# Side-chain replacements in a minibinder against 3-isopropylmalate dehydratase

This site on 3-isopropylmalate dehydratase from Eubacteriales poses a mixed chemical problem: charged side chains lie alongside aromatic and aliphatic ones, so a binder must cover nonpolar surface without stranding polar groups. The binder here is an 83-residue minibinder. All structures and binding outcomes described are computed, not measured.

Target sequence: MSYIKCARIAGVLGNNVNTDVIYPARYLVLFAPDEVKRHLFEDIDPCLAPKLAGGGILAGENFGCGSAREQGLTALKYAGTELIVCKSFSRAFYRNGINNAVPLFIADCPEPLEELGGAGDTLEADFETGVLTNRTTGRTFSCSPTPAFITEVLKAGGIYPYYNLHKKELT

Starting binder: MSARSAETDDPRLQFLRLMVDSVFFENVTEATVEETDELVDELKDKSVEEQKEAIIEFIEANAERGNITPERAQVLLDMARDF

This is the structural model for those sequences.
């Protein structure tokens, strides 16, 4: 069973996009879904957040460096972010993203970021095969497959929904 | 530097790692990632029962220290006991 995400790229970001760039620390007092999602990327481009409903982000190395606060991940989820494609993620951000079922795709292919696509392009990521397709240019890129357990957690909607689906089968 | 799938990733170890990481959900840092990685590394060659005992002790210790709420701790303990 494939786990495939397809999204129009709202923005292309560089390397070392830290968690304060993703979600400014001044809004850490907010918890309501409709409020937290509005502040995504506010300091670099306030027009990005509205485009993330069904959309995506393309970025370079070490996305989400710094402290991976839950609000940043839940804001991405509540915004309806369909796909985030990066050359790499910080370990803390990646683990928290999976726990919150944010679809984080690692584009560890040899091609540099600028060859993967641009804003307005539609990217399709097959997590189980590792194939990334730019549907706008027709190019494909071979990346590492996402481990099956991770895709099962993503399909379930995060670690707690995954547990609820399987707990009766494990007892 | 970067998160990536390990070529030898065992689904049980990945689930174990996610449970352990969940203890620090509200503020994950490089230090907490290192701590959880070291714990999983120590446990990867242990029996299932040894892994369960260690994870339960880890969750309980962090709940006593106030690092997780009692409600979240109970969810994690239920997961660990069913592991």
């Amino acid at each position: 069973m494939s786990y495939i995400k397809c999204a129009r790229i709202a923005g292309v970001l560089g390397n070392n996009v830290n968690t304060d760039v993703i979600y400014p620390a001044r809004y850490l007092v907010l918890f309501a879904p409709d409020e937290v999602k509005r502040h995504l990327f506010e300091d670099i481009d306030p027009c990005l957040a509205p485009k993330l409903a069904g959309g995506g982000i393309l970025a370079g190395e070490n996305f989400g460096c710094g402290s991976a606060r839950e609000q940043g991940l839940t804001a991405l989820k509540y915004a309806g972010t369909e796909l985030i494609v990066c050359k790499s993620f910080s370990r803390a951000f990646y683990r928290n993203g999976i726990n919150n079922a944010v679809p984080l795709f690692i584009a560890d292919c040899p091609e540099p970021l600028e060859e993967l696509g641009g804003a307005g392009d539609t990217l399709e990521a097959d997590f189980e095969t590792g194939v990334l397709t730019n549907r706008t240019t027709g190019r494909t890129f071979s990346c590492s497959p996402t481990p099956a357990f991770i895709t099962e957690v993503l399909k379930a909607g995060g670690i707690y929904p995954y547990y609820n689906l399987h707990k009766k089968e494990l007892t | 530097m970067s998160a990536r799938s390990a070529e030898t990733d065992d689904p049980r170890l990945q689930f174990l790692r996610l449970m352990v990481d969940s203890v620090f959900f509200e503020n994950v840092t490089e230090a907490t990632v290192e701590e959880t990685d070291e714990l999983v590394d120590e446990l990867k060659d242990k029996s299932v029962e040894e892994q369960k005992e260690a994870i339960i002790e880890f969750i309980e210790a962090n709940a006593e220290r106030g690092n997780i709420t009692p409600e979240r701790a109970q969810v994690l303990l239920d997961m660990a006991r069913d592991f």

Each design makes replacements in the working design, the best binder so far, and is compared with it. Only improvements are carried forward.

## 1. Asp37Asn

Asp37, in the binder's third helix, forms salt bridges with target Arg91 and Arg95. With Asn there, computed binding goes down, and the binder cannot be placed reliably. The amide is similar in size but neutral, which suggests that the arginines favor a negative partner.

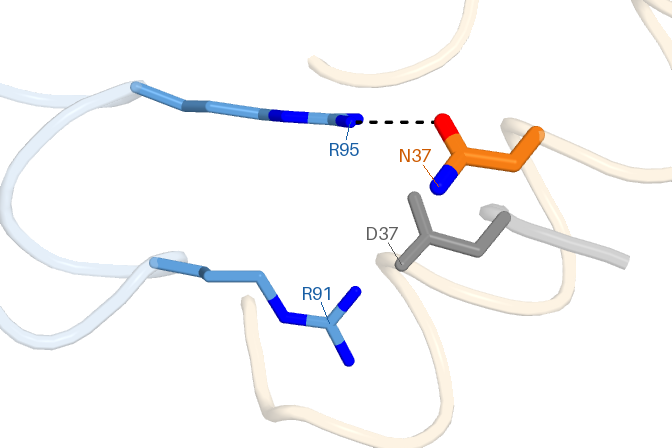
Asp37Asn beside target Arg91 and Arg95, with the old side chain in gray, the new one in orange and target residues in blue. Only one of the repeated predictions is pictured each time, with dashes for its possible hydrogen bonds; the text goes by what most predictions agree on, which may be fewer bonds.

## 2. Val28Glu

Binder loop residue Val28 rests against target Ala92 and Asn96 and shares a backbone hydrogen bond with Ala68. The Glu variant is a poorer predicted binder. Its position on the target is uncertain, but a carboxylate may be costly to bury where a nonpolar group sat.

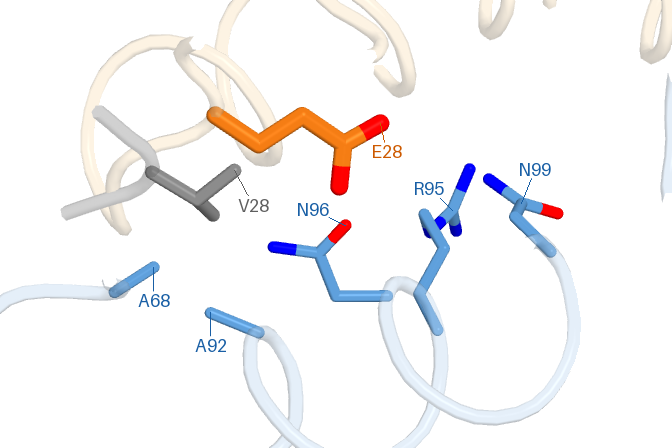
Val28Glu with target Ala68, Ala92, Arg95, Asn96 and Asn99.

## 3. Phe25Tyr/Asp37Trp

Phe25, in the same binder loop, touches target Glu70 and Asn99, while Asp37 pairs with Arg91 and Arg95. Replacing both is predicted to diminish binding. No dependable arrangement of the complex emerges. Losing the acid is again a plausible cause, although the added hydroxyl at 25 could contribute.

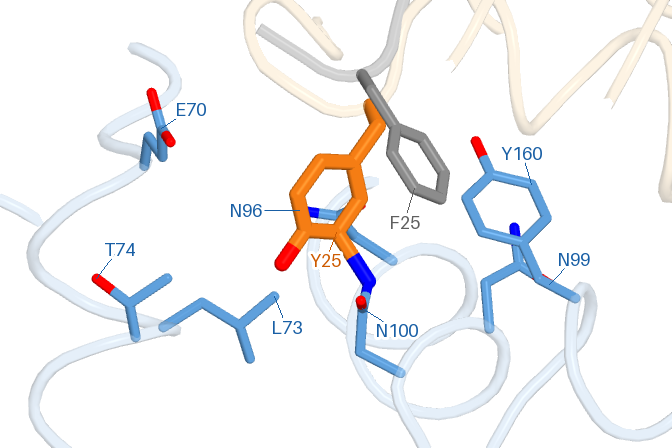
Phe25Tyr near target Glu70, Asn96, Asn99 and Tyr160.

## 4. Pro11Arg/Ser22Glu

In the binder's second helix, Pro11 only grazes target Phe149, and Ser22 scarcely reaches Asn99, Ile159 and Tyr160. The pair of replacements gives a far better predicted binder, which becomes the working design.

Arg11 forms a salt bridge with target Glu152, hydrogen-bonds to Tyr162 and touches Leu170. Glu22 hydrogen-bonds to target Asn99 and Tyr160 and lies against Ile159. Longer side chains apparently reach polar partners that the short ones missed, though the gain cannot be divided between them.

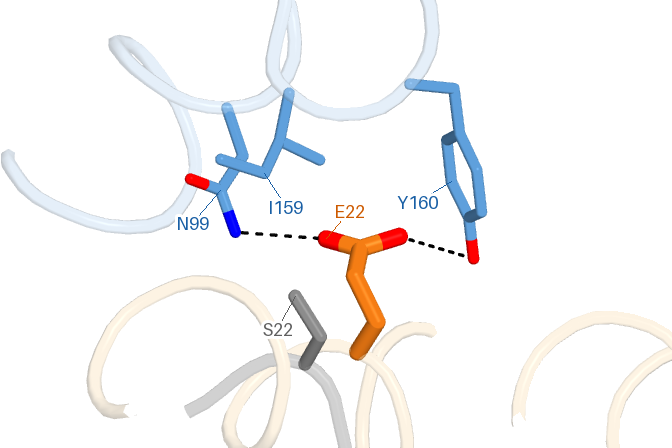
Ser22Glu with target Asn99, Ile159 and Tyr160.

## 5. Phe25Ala

The ring of binder Phe25 now leans on target Glu70, having lost touch with Asn99. Trimming it to Ala is predicted to boost binding, and the replacement is kept. Residue 25 makes a backbone-to-backbone hydrogen bond with Glu70, and binder Arg11 gains a hydrogen bond to target His166. Removing the ring probably lets the loop settle closer to the target's main chain.

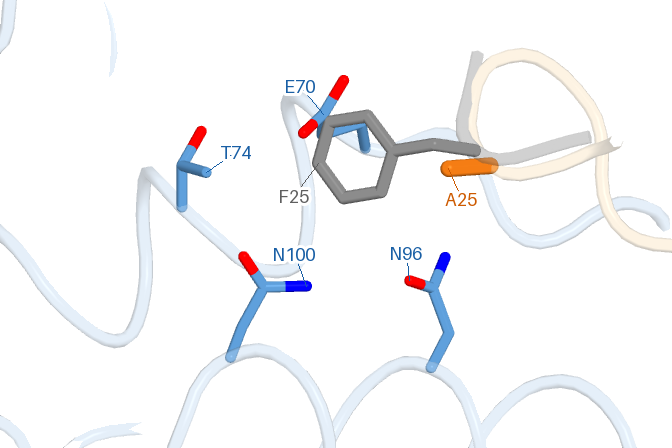
Phe25Ala with target Glu70, Thr74, Asn96 and Asn100.

## 6. Ala6Phe/Val28Met

Ala6, in the binder's first helix, has no lasting contact with the target. Val28 still meets target Ala68, Ala92 and Asn96. Computed binding goes up, and both replacements enter the working design.

Phe6 lies against target Arg95, Phe149 and Ile150. Met28 preserves the valine's contacts and extends to Arg95, while the backbone of binder Ala25 gains a hydrogen bond to target Asn96. Added nonpolar coverage from either side chain may outweigh some polar contacts lost elsewhere.

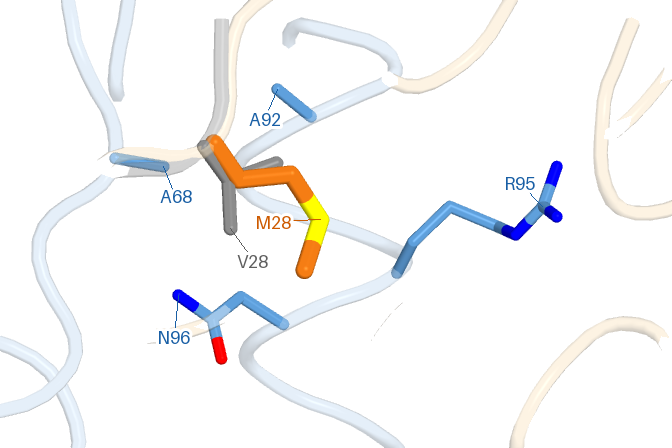
Val28Met with target Ala68, Ala92, Arg95 and Asn96.

## 7. Val75Ile

Val75, in the binder's fifth helix, sits against target Tyr160. Lengthening it to Ile leaves predicted binding essentially unchanged, so Val stays. Ile meets the same tyrosine and finds no further partner for its extra carbon.

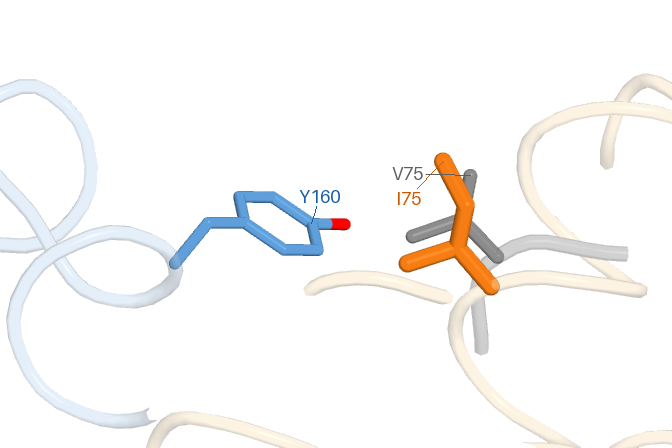
Val75Ile beside target Tyr160.

## 8. Phe15Gly

From the binder's second helix, Phe15 nestles among target Ile159, Tyr162, Tyr163 and Leu170. The Gly variant is a poorer predicted binder. These contacts vanish, leaving only a faint brush with Phe149. The likely cost is an uncovered hydrophobic patch, and glycine may also loosen the helix.

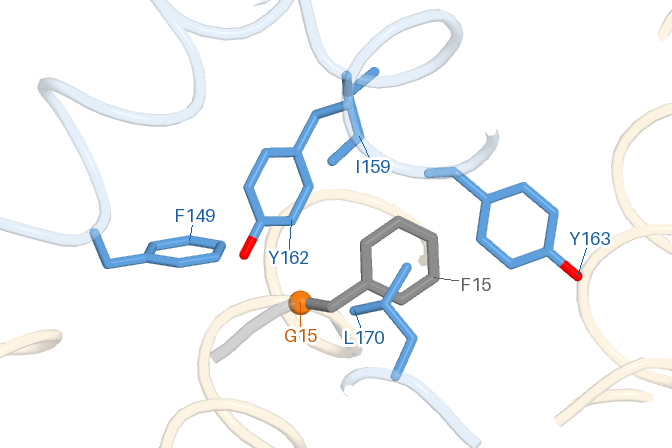
Phe15Gly with target Phe149, Ile159, Tyr162, Tyr163 and Leu170.

## 9. Ala3Lys/Phe6Leu

In the binder's first helix, Ala3 touches target Pro147, and Phe6 covers Arg95, Phe149 and Ile150. Computed binding holds about level with both replaced, and neither change is kept. Lys3 and Leu6 make no persistent contact with the target, so this helix's contacts appear dispensable. That hints, without proving it, that Met28 mattered more than Phe6 in design 6.

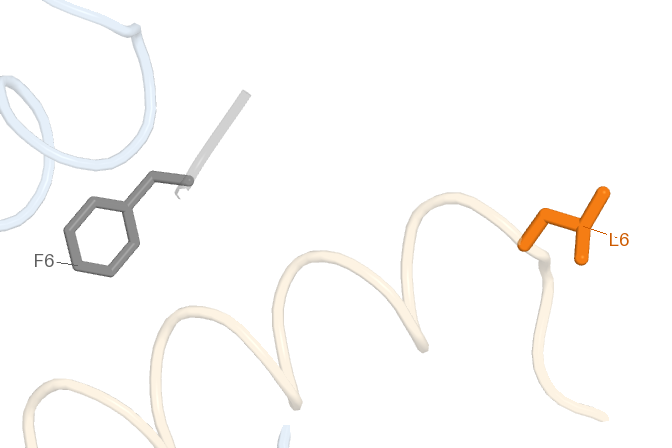
Phe6Leu, with the old binder laid onto the new pose and no target residue near enough to draw.

## 10. Gln14Ile/Asp37Trp

Gln14, in the binder's second helix, lies against target Phe149, and Asp37 is at this stage paired with Arg95. Together the replacements are predicted to diminish binding. Ile14 still touches Phe149, while Trp37 rests on Arg95 with no salt bridge. A lost charge pair would fit the earlier designs at position 37, but Ile14 may share the blame.

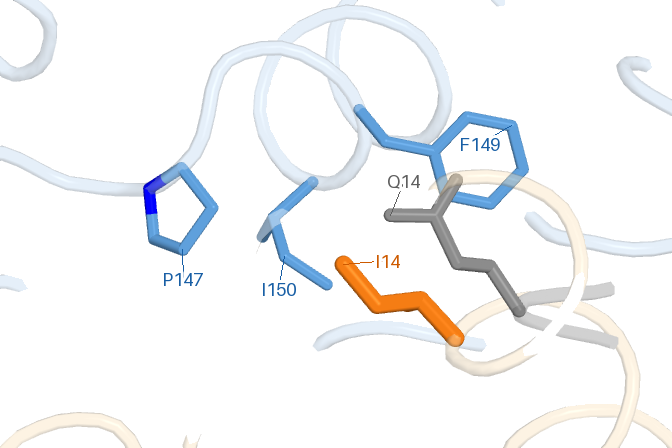
Gln14Ile with target Pro147, Phe149 and Ile150.

## 11. Arg11Tyr/Glu34Met

Binder Arg11 engages target Glu152, Tyr162 and Leu170, and Glu34, in the third helix, forms a salt bridge with Arg91. The variant is neither a better nor a poorer predicted binder and is set aside.

Tyr11 lies against target Phe149 and Glu152 and hydrogen-bonds to the Phe149 backbone, whereas Met34 hardly reaches Arg91. The tyrosine's contacts may compensate for the lost salt bridges, or those bridges may contribute little.

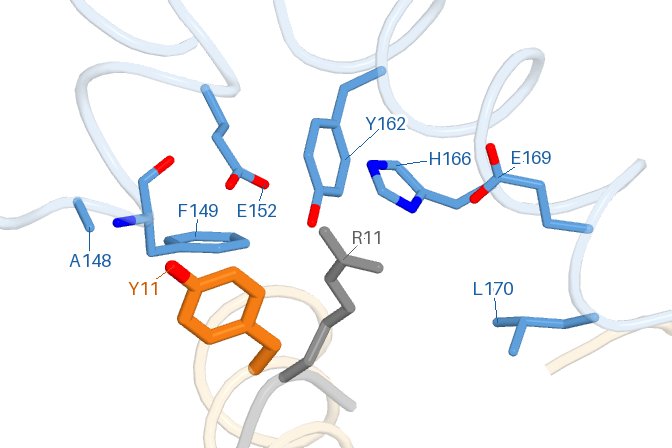
Arg11Tyr with target Phe149, Glu152, Tyr162, His166 and Leu170.

## 12. Gln14Asn

Binder Gln14, whose partner is target Phe149, is shortened by a methylene group. Computed binding goes up, and Asn14 joins the working design. It touches the same ring, so its own contacts do not explain the gain. A small repositioning may be involved, since binder Phe6 now reaches target Ile98 and binder Arg17 lies against target Arg95 despite their shared positive charge.

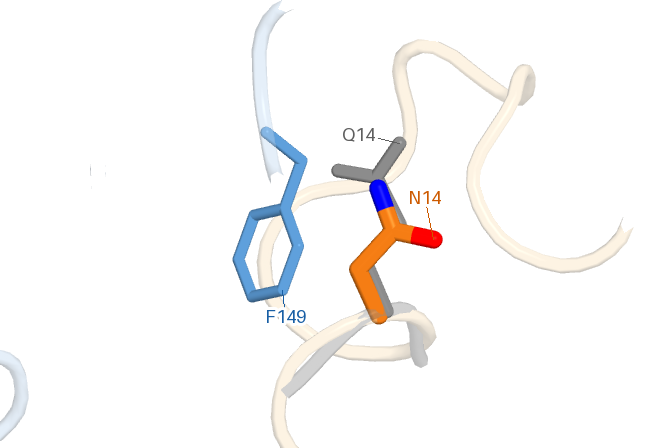
Gln14Asn beside target Phe149.

## 13. Phe15Tyr/Glu26Asp

Binder Phe15 occupies the patch of target Ile159, Tyr162, Tyr163 and Leu170, and loop residue Glu26 skims Arg69 and Glu70. This combination is a poorer predicted binder. Tyr15 retains the ring's contacts and adds Phe149, while Asp26 sits near the negative charge of target Glu70. Either charge repulsion or a poorly accommodated hydroxyl could be responsible.

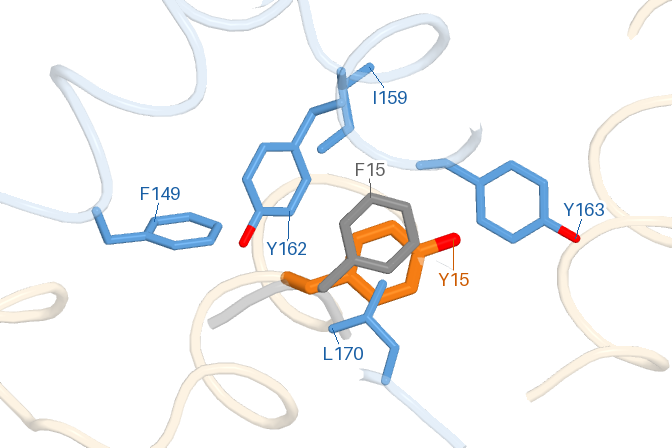
Phe15Tyr with target Phe149, Ile159, Tyr162, Tyr163 and Leu170.

## 14. Ala3Lys

Binder Ala3 now contacts target Tyr94 and Pro147. Lys alone makes no appreciable difference to computed binding, and Ala remains. The lysine does not stay on the target, and binder Ser2 loses its hydrogen bond to target Arg95, again suggesting that the binder's N-terminal end contributes little.

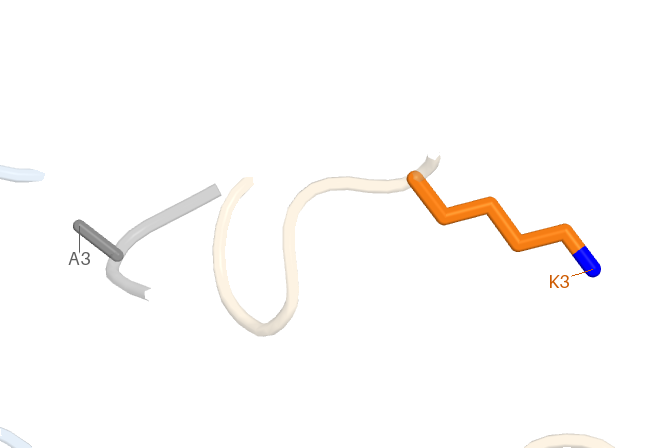
Ala3Lys, with the old binder superimposed on the new pose and no target residue within drawing range.

## 15. Phe15Tyr

Here the only change is a hydroxyl on binder Phe15, the ring lying among target Ile159, Tyr162, Tyr163 and Leu170. It is predicted to diminish binding. Tyr15 again adds Phe149, but binder Ser2 and Phe6 lose contact with target Arg95 and Ile98, respectively. The hydroxyl may be buried without a partner or may nudge the binder aside. This replacement could account for design 13 without any harm from Asp26.

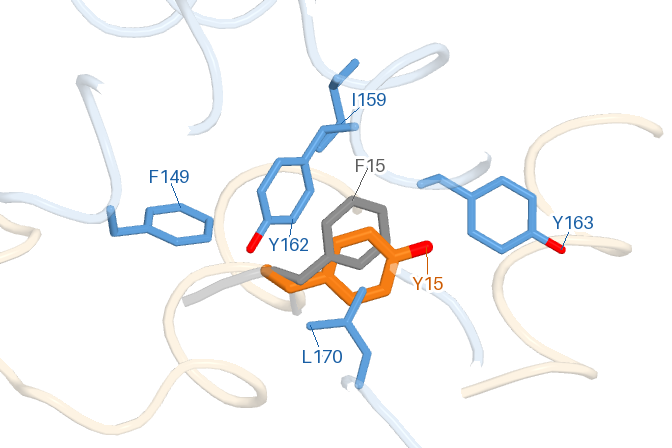
Phe15Tyr alone, among target Phe149, Ile159, Tyr162, Tyr163 and Leu170.

## 16. Asp21Lys

Asp21, in the binder's second helix, lies against target Arg95 and forms a salt bridge with it. When its charge is reversed, computed binding goes down sharply. Lys21 remains next to Arg95, so attraction presumably turns into repulsion, which new hydrogen bonds from binder Ser2 and Ser5 to that arginine do not offset.

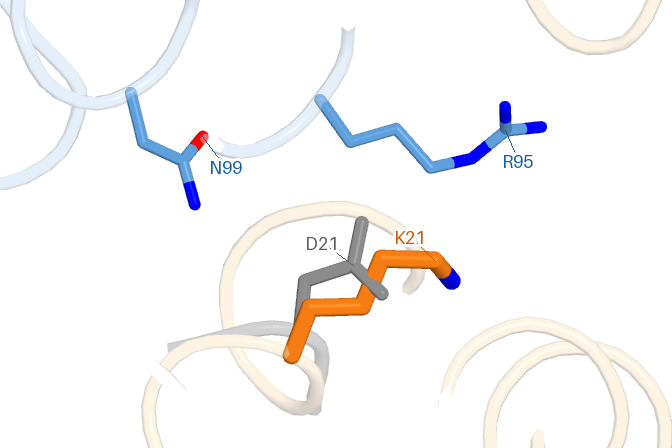
Asp21Lys with target Arg95 and Asn99.

## 17. Ser2Ile

Ser2, in the binder's first helix, touches target Arg91 and hydrogen-bonds to Arg95. The Ile variant is predicted to bind about as well and is not adopted. It rests against target Phe89, Arg91, Tyr94 and Ile106, apparently exchanging a polar contact for nonpolar ones of similar worth.

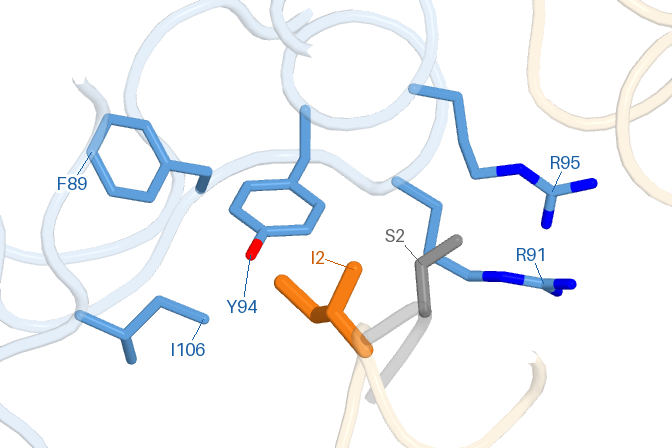
Ser2Ile with target Phe89, Arg91, Tyr94, Arg95 and Ile106.

## 18. Ala3Lys/Phe15Tyr

Binder Ala3 meets target Tyr94 and Pro147, and Phe15 meets Ile159, Tyr162, Tyr163 and Leu170. Replacing both yields a poorer predicted binder. Lys3 lies against the similarly charged target Arg91, and Tyr15 repeats its earlier contacts. The separate tests point to Tyr15 as the main cause, since Lys3 alone was neutral.

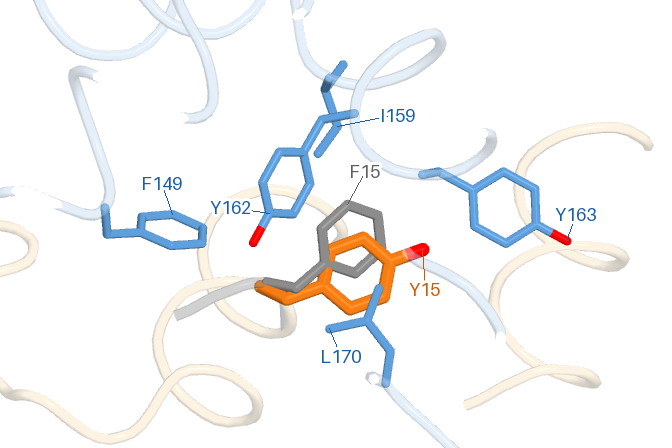
Phe15Tyr in the double variant, with target Phe149, Ile159, Tyr162, Tyr163 and Leu170.

## What the target wants from a binder

The best binder overall is design 12, which carries Ala6Phe/Pro11Arg/Gln14Asn/Ser22Glu/Phe25Ala/Val28Met. It is a far better predicted binder than the starting sequence, and its interface is modelled with confidence.

Final binder: MSARSFETDDRRLNFLRLMVDEVFAENMTEATVEETDELVDELKDKSVEEQKEAIIEFIEANAERGNITPERAQVLLDMARDF

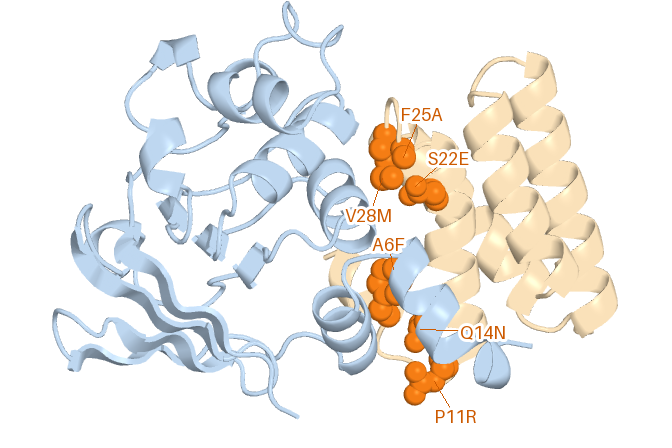
The final complex, with the target in pale blue, the binder in pale orange and side chains that differ from the start as orange spheres.

The predictions favor acids at binder positions 21 and 37, facing target Arg95 and Arg91, and Phe at 15 on the hydrophobic patch around target Ile159 and Tyr162. They also favor long side chains able to hydrogen-bond at 11 and 22, reaching target Glu152, Asn99 and Tyr160, although Arg11 and Glu22 were introduced together and Tyr appears acceptable at 11. In the binder loop, a small residue at 25 and a nonpolar one at 28 accompany backbone hydrogen bonds to target Glu70 and Ala68. Asn is preferred to Gln at 14 for unclear reasons, while positions 2, 3, 6 and 75 tolerate the replacements tried.

The predictions argue most strongly against a positive charge at binder position 21. They also disfavor removing the acid at 37, placing one at 28, and either deleting or hydroxylating the ring at 15.